The target is a bacterial DUF2958 domain-containing protein: MELLPKDLEEKIPKLYETQNIPSNDKIVYVKYFTPDTNRTWYGVEYSKEDKLFFGYVKGLYPEWGYFSLIELSEIKSPLGLTVERDIHFKPTKFKDIKELNE

The starting binder is a nanobody of 123 residues: QLQLQESGPGLVKPSETLSLTCTVSGGSVSTSNISWGWIRQPPGKGLEWIGDIVNLRRTNYNPSLENRVTISVDTSKNQFSLKLSSVTAADTAVYYCARKDILKSLLGEYPVRGQGTLVTVSS

The site combines the target's aromatic residues Y16, F54, Y61, W64 and Y66 with acidic ones, including E45 and E63. The nanobody meets it with its CDR2 and CDR3 loops and part of its framework. Residues are numbered sequentially along each chain, not by an antibody scheme. Every structure and every shift in binding described here is computed, and none has been checked by measurement. Each candidate is made from, and compared with, the best design so far, called the baseline.

What happens with R57L in CDR2, plus L107G and G108K in CDR3? The candidate ranks lower and is dropped. In the baseline, R57 rests against target Y16, L107 against target W41, and the G108 backbone hydrogen-bonds to target Y61. The candidate cannot be placed reliably on the target, so the fate of those contacts is unknown.

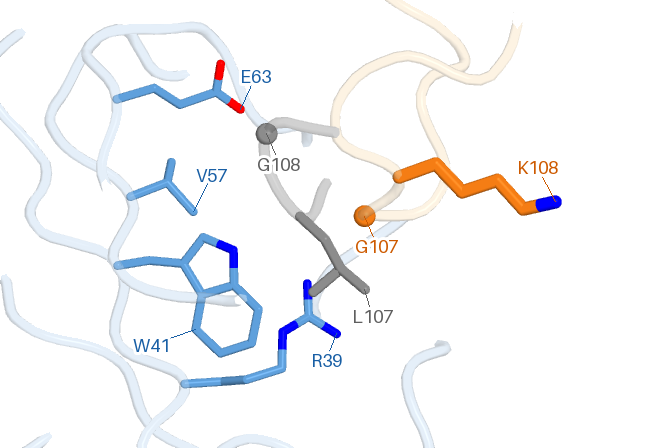
L107G and G108K near target R39, W41, V57 and E63, with old side chains gray, new ones orange and target residues blue. In every panel, a dashed line is a polar contact in that particular model; the discussion ignores those that don't recur across predictions.

How does R57T fare alongside G108P and E109T? It comes out behind, and the baseline stays. Binder E109 only grazes target R39, Y61 and E63, and the candidate has no dependable pose. Both sets so far remove R57 and the flexible G108, so either loss could matter.

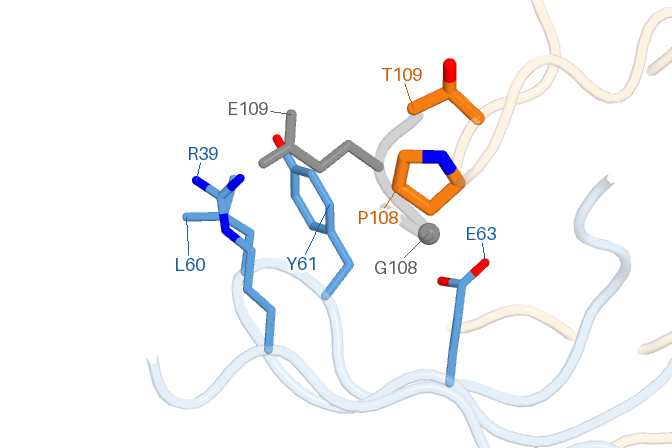
G108P and E109T beside target R39, L60, Y61 and E63.

What about V54E in CDR2, with K100R and L103R in CDR3? This set is predicted to boost binding and becomes the baseline. Where V54 simply lies against target Y66, E54 contacts and hydrogen-bonds to both Y16 and Y66, plausibly because a carboxylate suits tyrosine hydroxyls. R100 keeps the salt bridge to target E63, while R103 gives up leucine's contact with target L52. Elsewhere, binder R58 gains a hydrogen bond to target Y66, and binder Y110 to target E63. No single replacement can claim the gain.

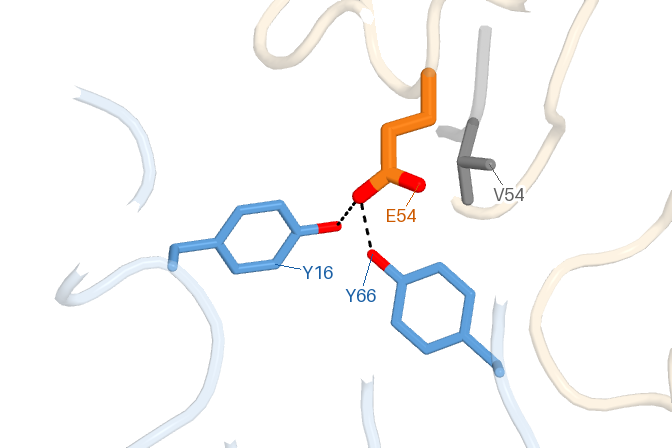
V54E with target Y16 and Y66.

Does L107V in CDR3 make a difference? The ranking is essentially unchanged, so leucine stays. L107 touches target W41 and V57, whereas the shorter valine touches V57, E63, G65 and Y66. The exchange of partners appears to be an even trade.

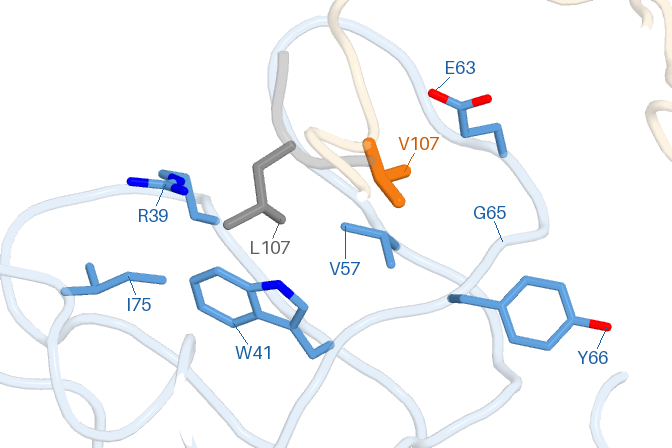
L107V among target R39, W41, V57, E63 and Y66.

What follows from R58S in CDR2 with L106N in CDR3? The pair is strongly disfavored by the calculation and is discarded. Although close to the like-charged target K26, R58 lies against Y16 and F54, forms a salt bridge with E45 and hydrogen-bonds to Y66. Serine has neither that reach nor that charge. Binder L106 has no lasting partner, making R58S the likelier cause, but the replacements are not separated and the new pose is uncertain.

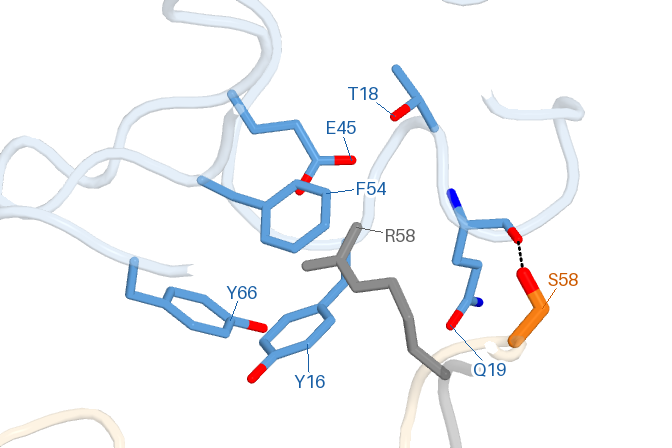
R58S near target Y16, Q19, E45, F54 and Y66.

How do R57F and the CDR3 replacement S105L compare with the baseline? Their predicted effect is negative, and neither is kept. F57 still touches target Y16 and Q19 but lacks arginine's hydrogen bond to Q19. L105 loses serine's hydrogen bond to target E71 and only brushes the surface. Trading polar bonds for nonpolar contact may be the cost.

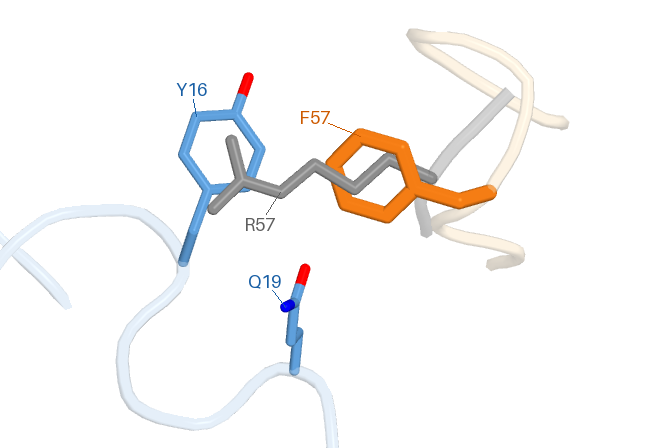
R57F beside target Y16 and Q19.

What does I102M do in CDR3? It comes out about level, and isoleucine remains. Both hydrophobic side chains sit against target Y66, which seems to accept either. The hydrogen bond from binder Y110 to target E63 disappears with no evident penalty.

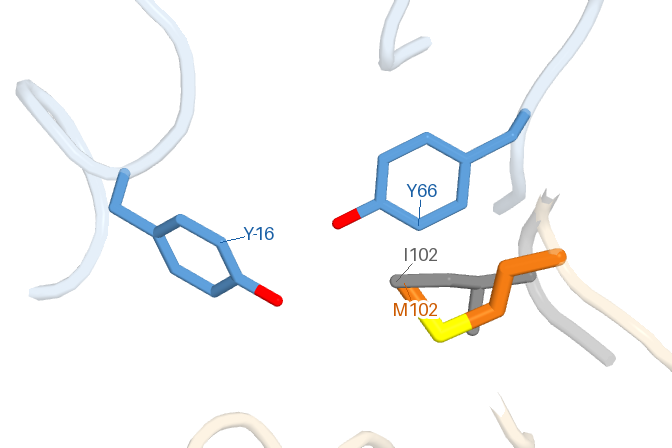
I102M next to target Y16 and Y66.

Where do S35A in CDR1 and D52I in CDR2 leave the design? It ranks higher, and both are carried forward. Position 35 has no stable target contact before or after. D52 skims target W64, and I52 skims both F54 and W64, so removing a charge beside these rings may help. Binder N60 and the backbone of binder Y61 also gain hydrogen bonds to target S23, while binder G108 and Y110 lose theirs to the target. The contribution of each replacement is unresolved.

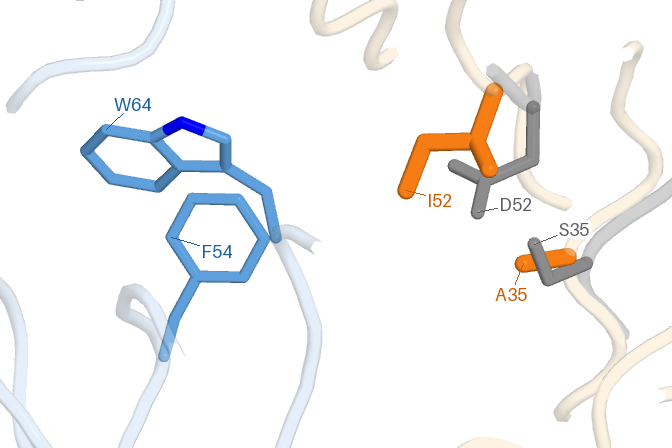
D52I and S35A with target F54 and W64.

What if tryptophans enter both loops, as E54W and L107W? The candidate falls far behind in the prediction and is set aside. E54W removes the carboxylate that bonds to target Y16 and Y66. L107, in this baseline, touches target I75 and bonds through its backbone to target R39. The bulky rings may fit poorly, though no trustworthy pose is available to show it.

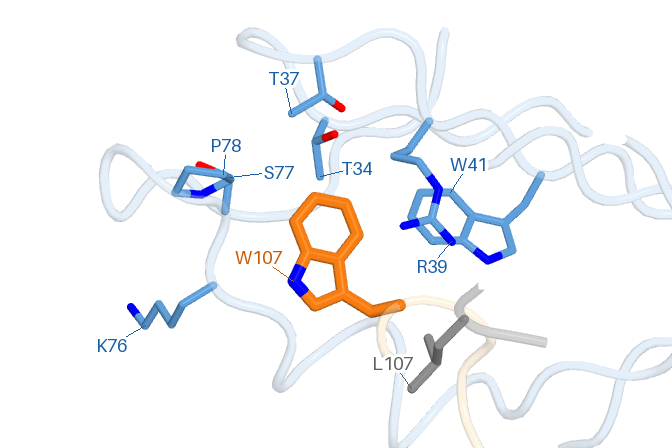
L107W near target T37, R39, W41, K76 and P78.

How does the calculation treat Y110I in CDR3? It disfavors the replacement, so tyrosine stays. Y110 has no persistent target contact at this stage, while I110 reaches target L60. Meanwhile, binder N60 loses contact with target W64. A new local contact can evidently accompany a net loss, although the cause is unclear.

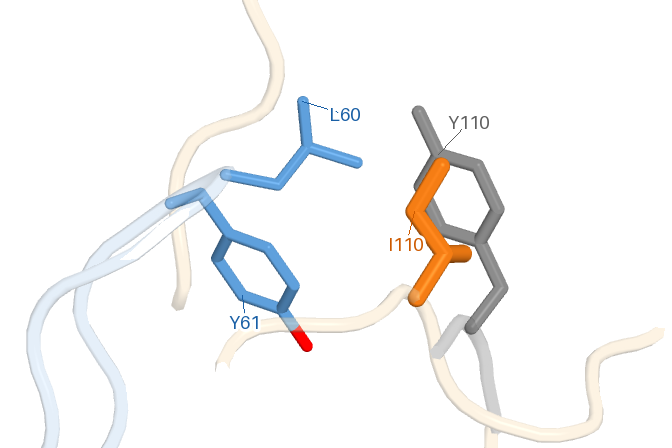
Y110I beside target L60 and Y61.

What is the effect of N55Y in CDR2? It is predicted to boost binding greatly, and the candidate becomes the baseline. N55 makes only glancing contact with target Y16, and Y55 has no consistent target partner. The contacts do not explain this gain. An influence on the loop's own shape is possible, but remains a guess.

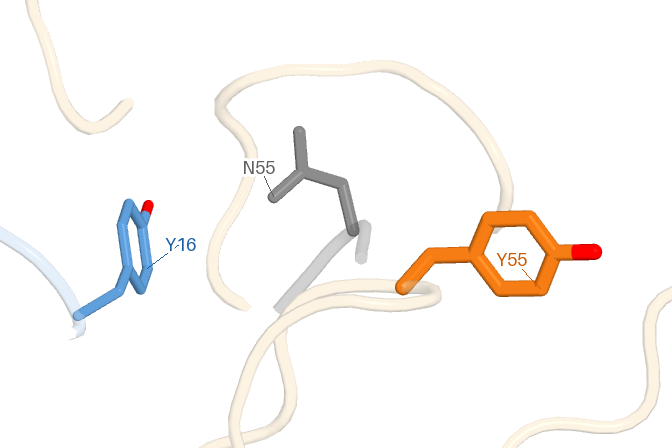
N55Y near target Y16.

What comes of restoring two starting residues with R100K and L103 by way of R103L? The candidate ranks far lower, and both arginines stay. R100 lies along target E63, forms a salt bridge with it and hydrogen-bonds to target Y61, whereas lysine keeps only the bridge. R103 by now pairs with target D50, which uncharged leucine cannot do. Either loss may contribute.

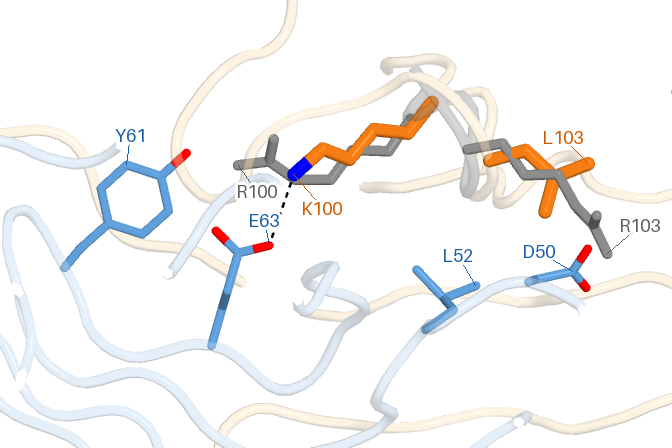
R100K and R103L with target D50, L52, Y61 and E63.

How do E54V, R100H and I102W perform together? Their predicted effect is strongly negative, and the baseline holds. Valine cannot supply E54's hydrogen bonds to target Y16 and Y66. Histidine is shorter than arginine and mostly neutral, so it is probably a poorer partner for target E63, and tryptophan adds bulk where I102 meets target Y66. These are chemical inferences, since the candidate's placement is unreliable.

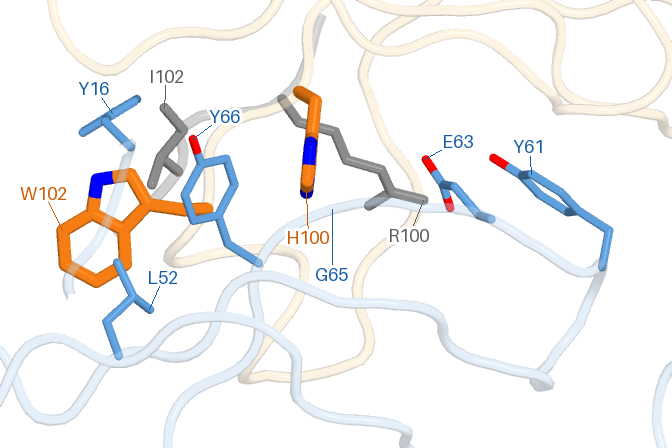
I102W and R100H, laid onto the baseline's pose, near target Y16, L52, Y61, E63 and Y66.

And E54S with I102F and Y61F, the last in the binder's CDR2? This set is predicted to diminish binding sharply and is not adopted. Binder Y61 only grazes target S23. Serine may be too short to span target Y16 and Y66 as E54 does, and F102 may crowd Y66. With no credible pose, the blame cannot be assigned.

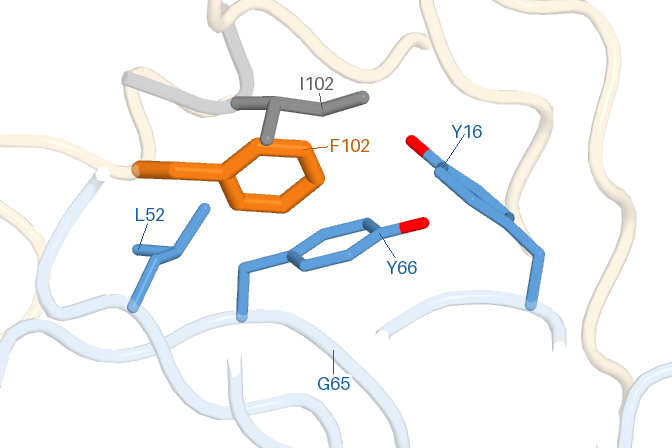
I102F among target Y16, L52, G65 and Y66.

What happens when CDR3 takes R100Y, I102P and Y110F? The candidate comes out far behind and is dropped. Y100 loses arginine's bonds to target Y61 and E63 and scarcely reaches Y66. P102 still meets target Y66, but F110 lacks the contacts that Y110 now makes with target L60 and Y61. The lost charge pair is a plausible cause, though proline may also constrain the loop.

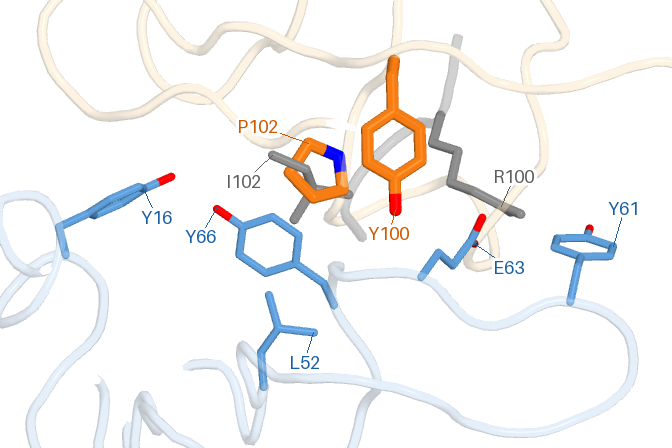
R100Y and I102P near target Y16, L52, Y61, E63 and Y66.

Do L107G and Y110D shift the prediction? The candidate roughly ties with the baseline, which is retained. L107 only brushes target R39 and F67, and glycine still brushes R39. D110 gives up contact with target L60 and Y61, and binder R100 loses its hydrogen bond to target Y61. Those contacts seem dispensable, at least in this combination.

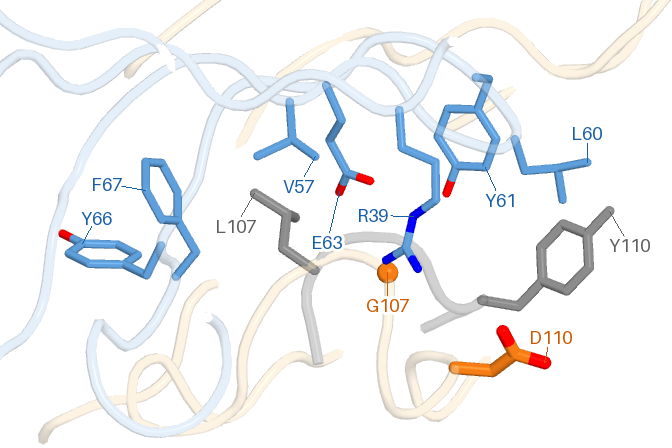
L107G and Y110D with target R39, L60, Y61, E63 and F67.

What does R100K do by itself? It is strongly disfavored by the calculation, so arginine is kept. Lysine preserves the salt bridge to target E63 but loses the close packing against it and the hydrogen bond to target Y61. Binder N60 and P63 also lose contacts with target S23 and N24, respectively. The previous candidate loses the Y61 bond without penalty, so the broader fit of arginine's flat guanidinium group probably matters more than that bond alone.

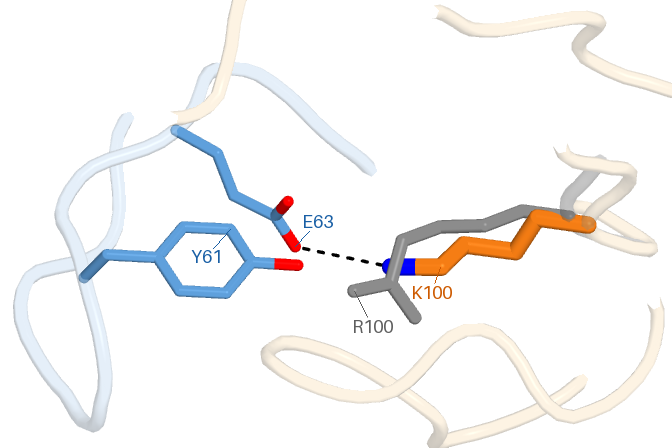
R100K beside target Y61 and E63.

The best design overall carries S35A, D52I, V54E, N55Y, K100R and L103R. It ranks far higher than the start, and its interface is predicted with confidence: QLQLQESGPGLVKPSETLSLTCTVSGGSVSTSNIAWGWIRQPPGKGLEWIGIIEYLRRTNYNPSLENRVTISVDTSKNQFSLKLSSVTAADTAVYYCARRDIRKSLLGEYPVRGQGTLVTVSS

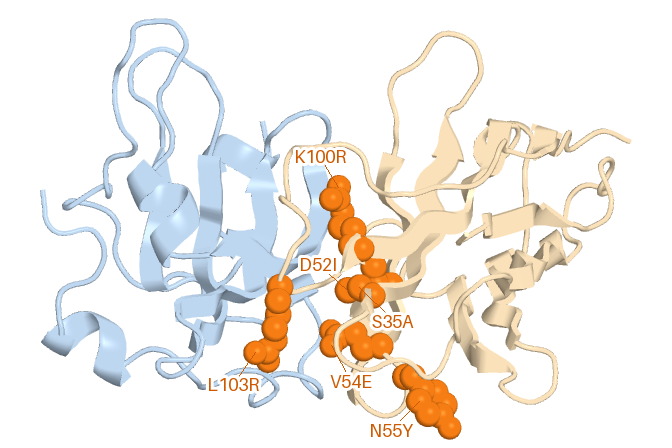
The whole final complex, with the target pale blue, the binder pale orange and side chains that differ from the start as orange spheres.

Against this target, the predictions favor a binder that covers the aromatic surface while pairing with its hydroxyls and acids. Framework I39, L47 and W49 provide nonpolar cover for target Y61, though none is varied here. In CDR2, the favored pattern is glutamate at 54 for target Y16 and Y66, with arginine at 58 for target E45 and the neighboring rings. In CDR3, it is arginine at 100 for target E63, a medium hydrophobic side chain at 102 for target Y66 and, less certainly, arginine at 103 for target D50. Tyrosine at 55 is strongly favored for reasons the contacts do not reveal, and binder A35 and I52 are favored as a pair.

The clearest thing to avoid is lysine at 100, where positive charge alone is not enough. The predictions also disfavor replacing binder E54, R57, R58 or G108, or putting a ring at 102, although that evidence comes only from combined replacements. Binder position 107 appears tolerant of smaller side chains, while 110 gives mixed results, with isoleucine disfavored.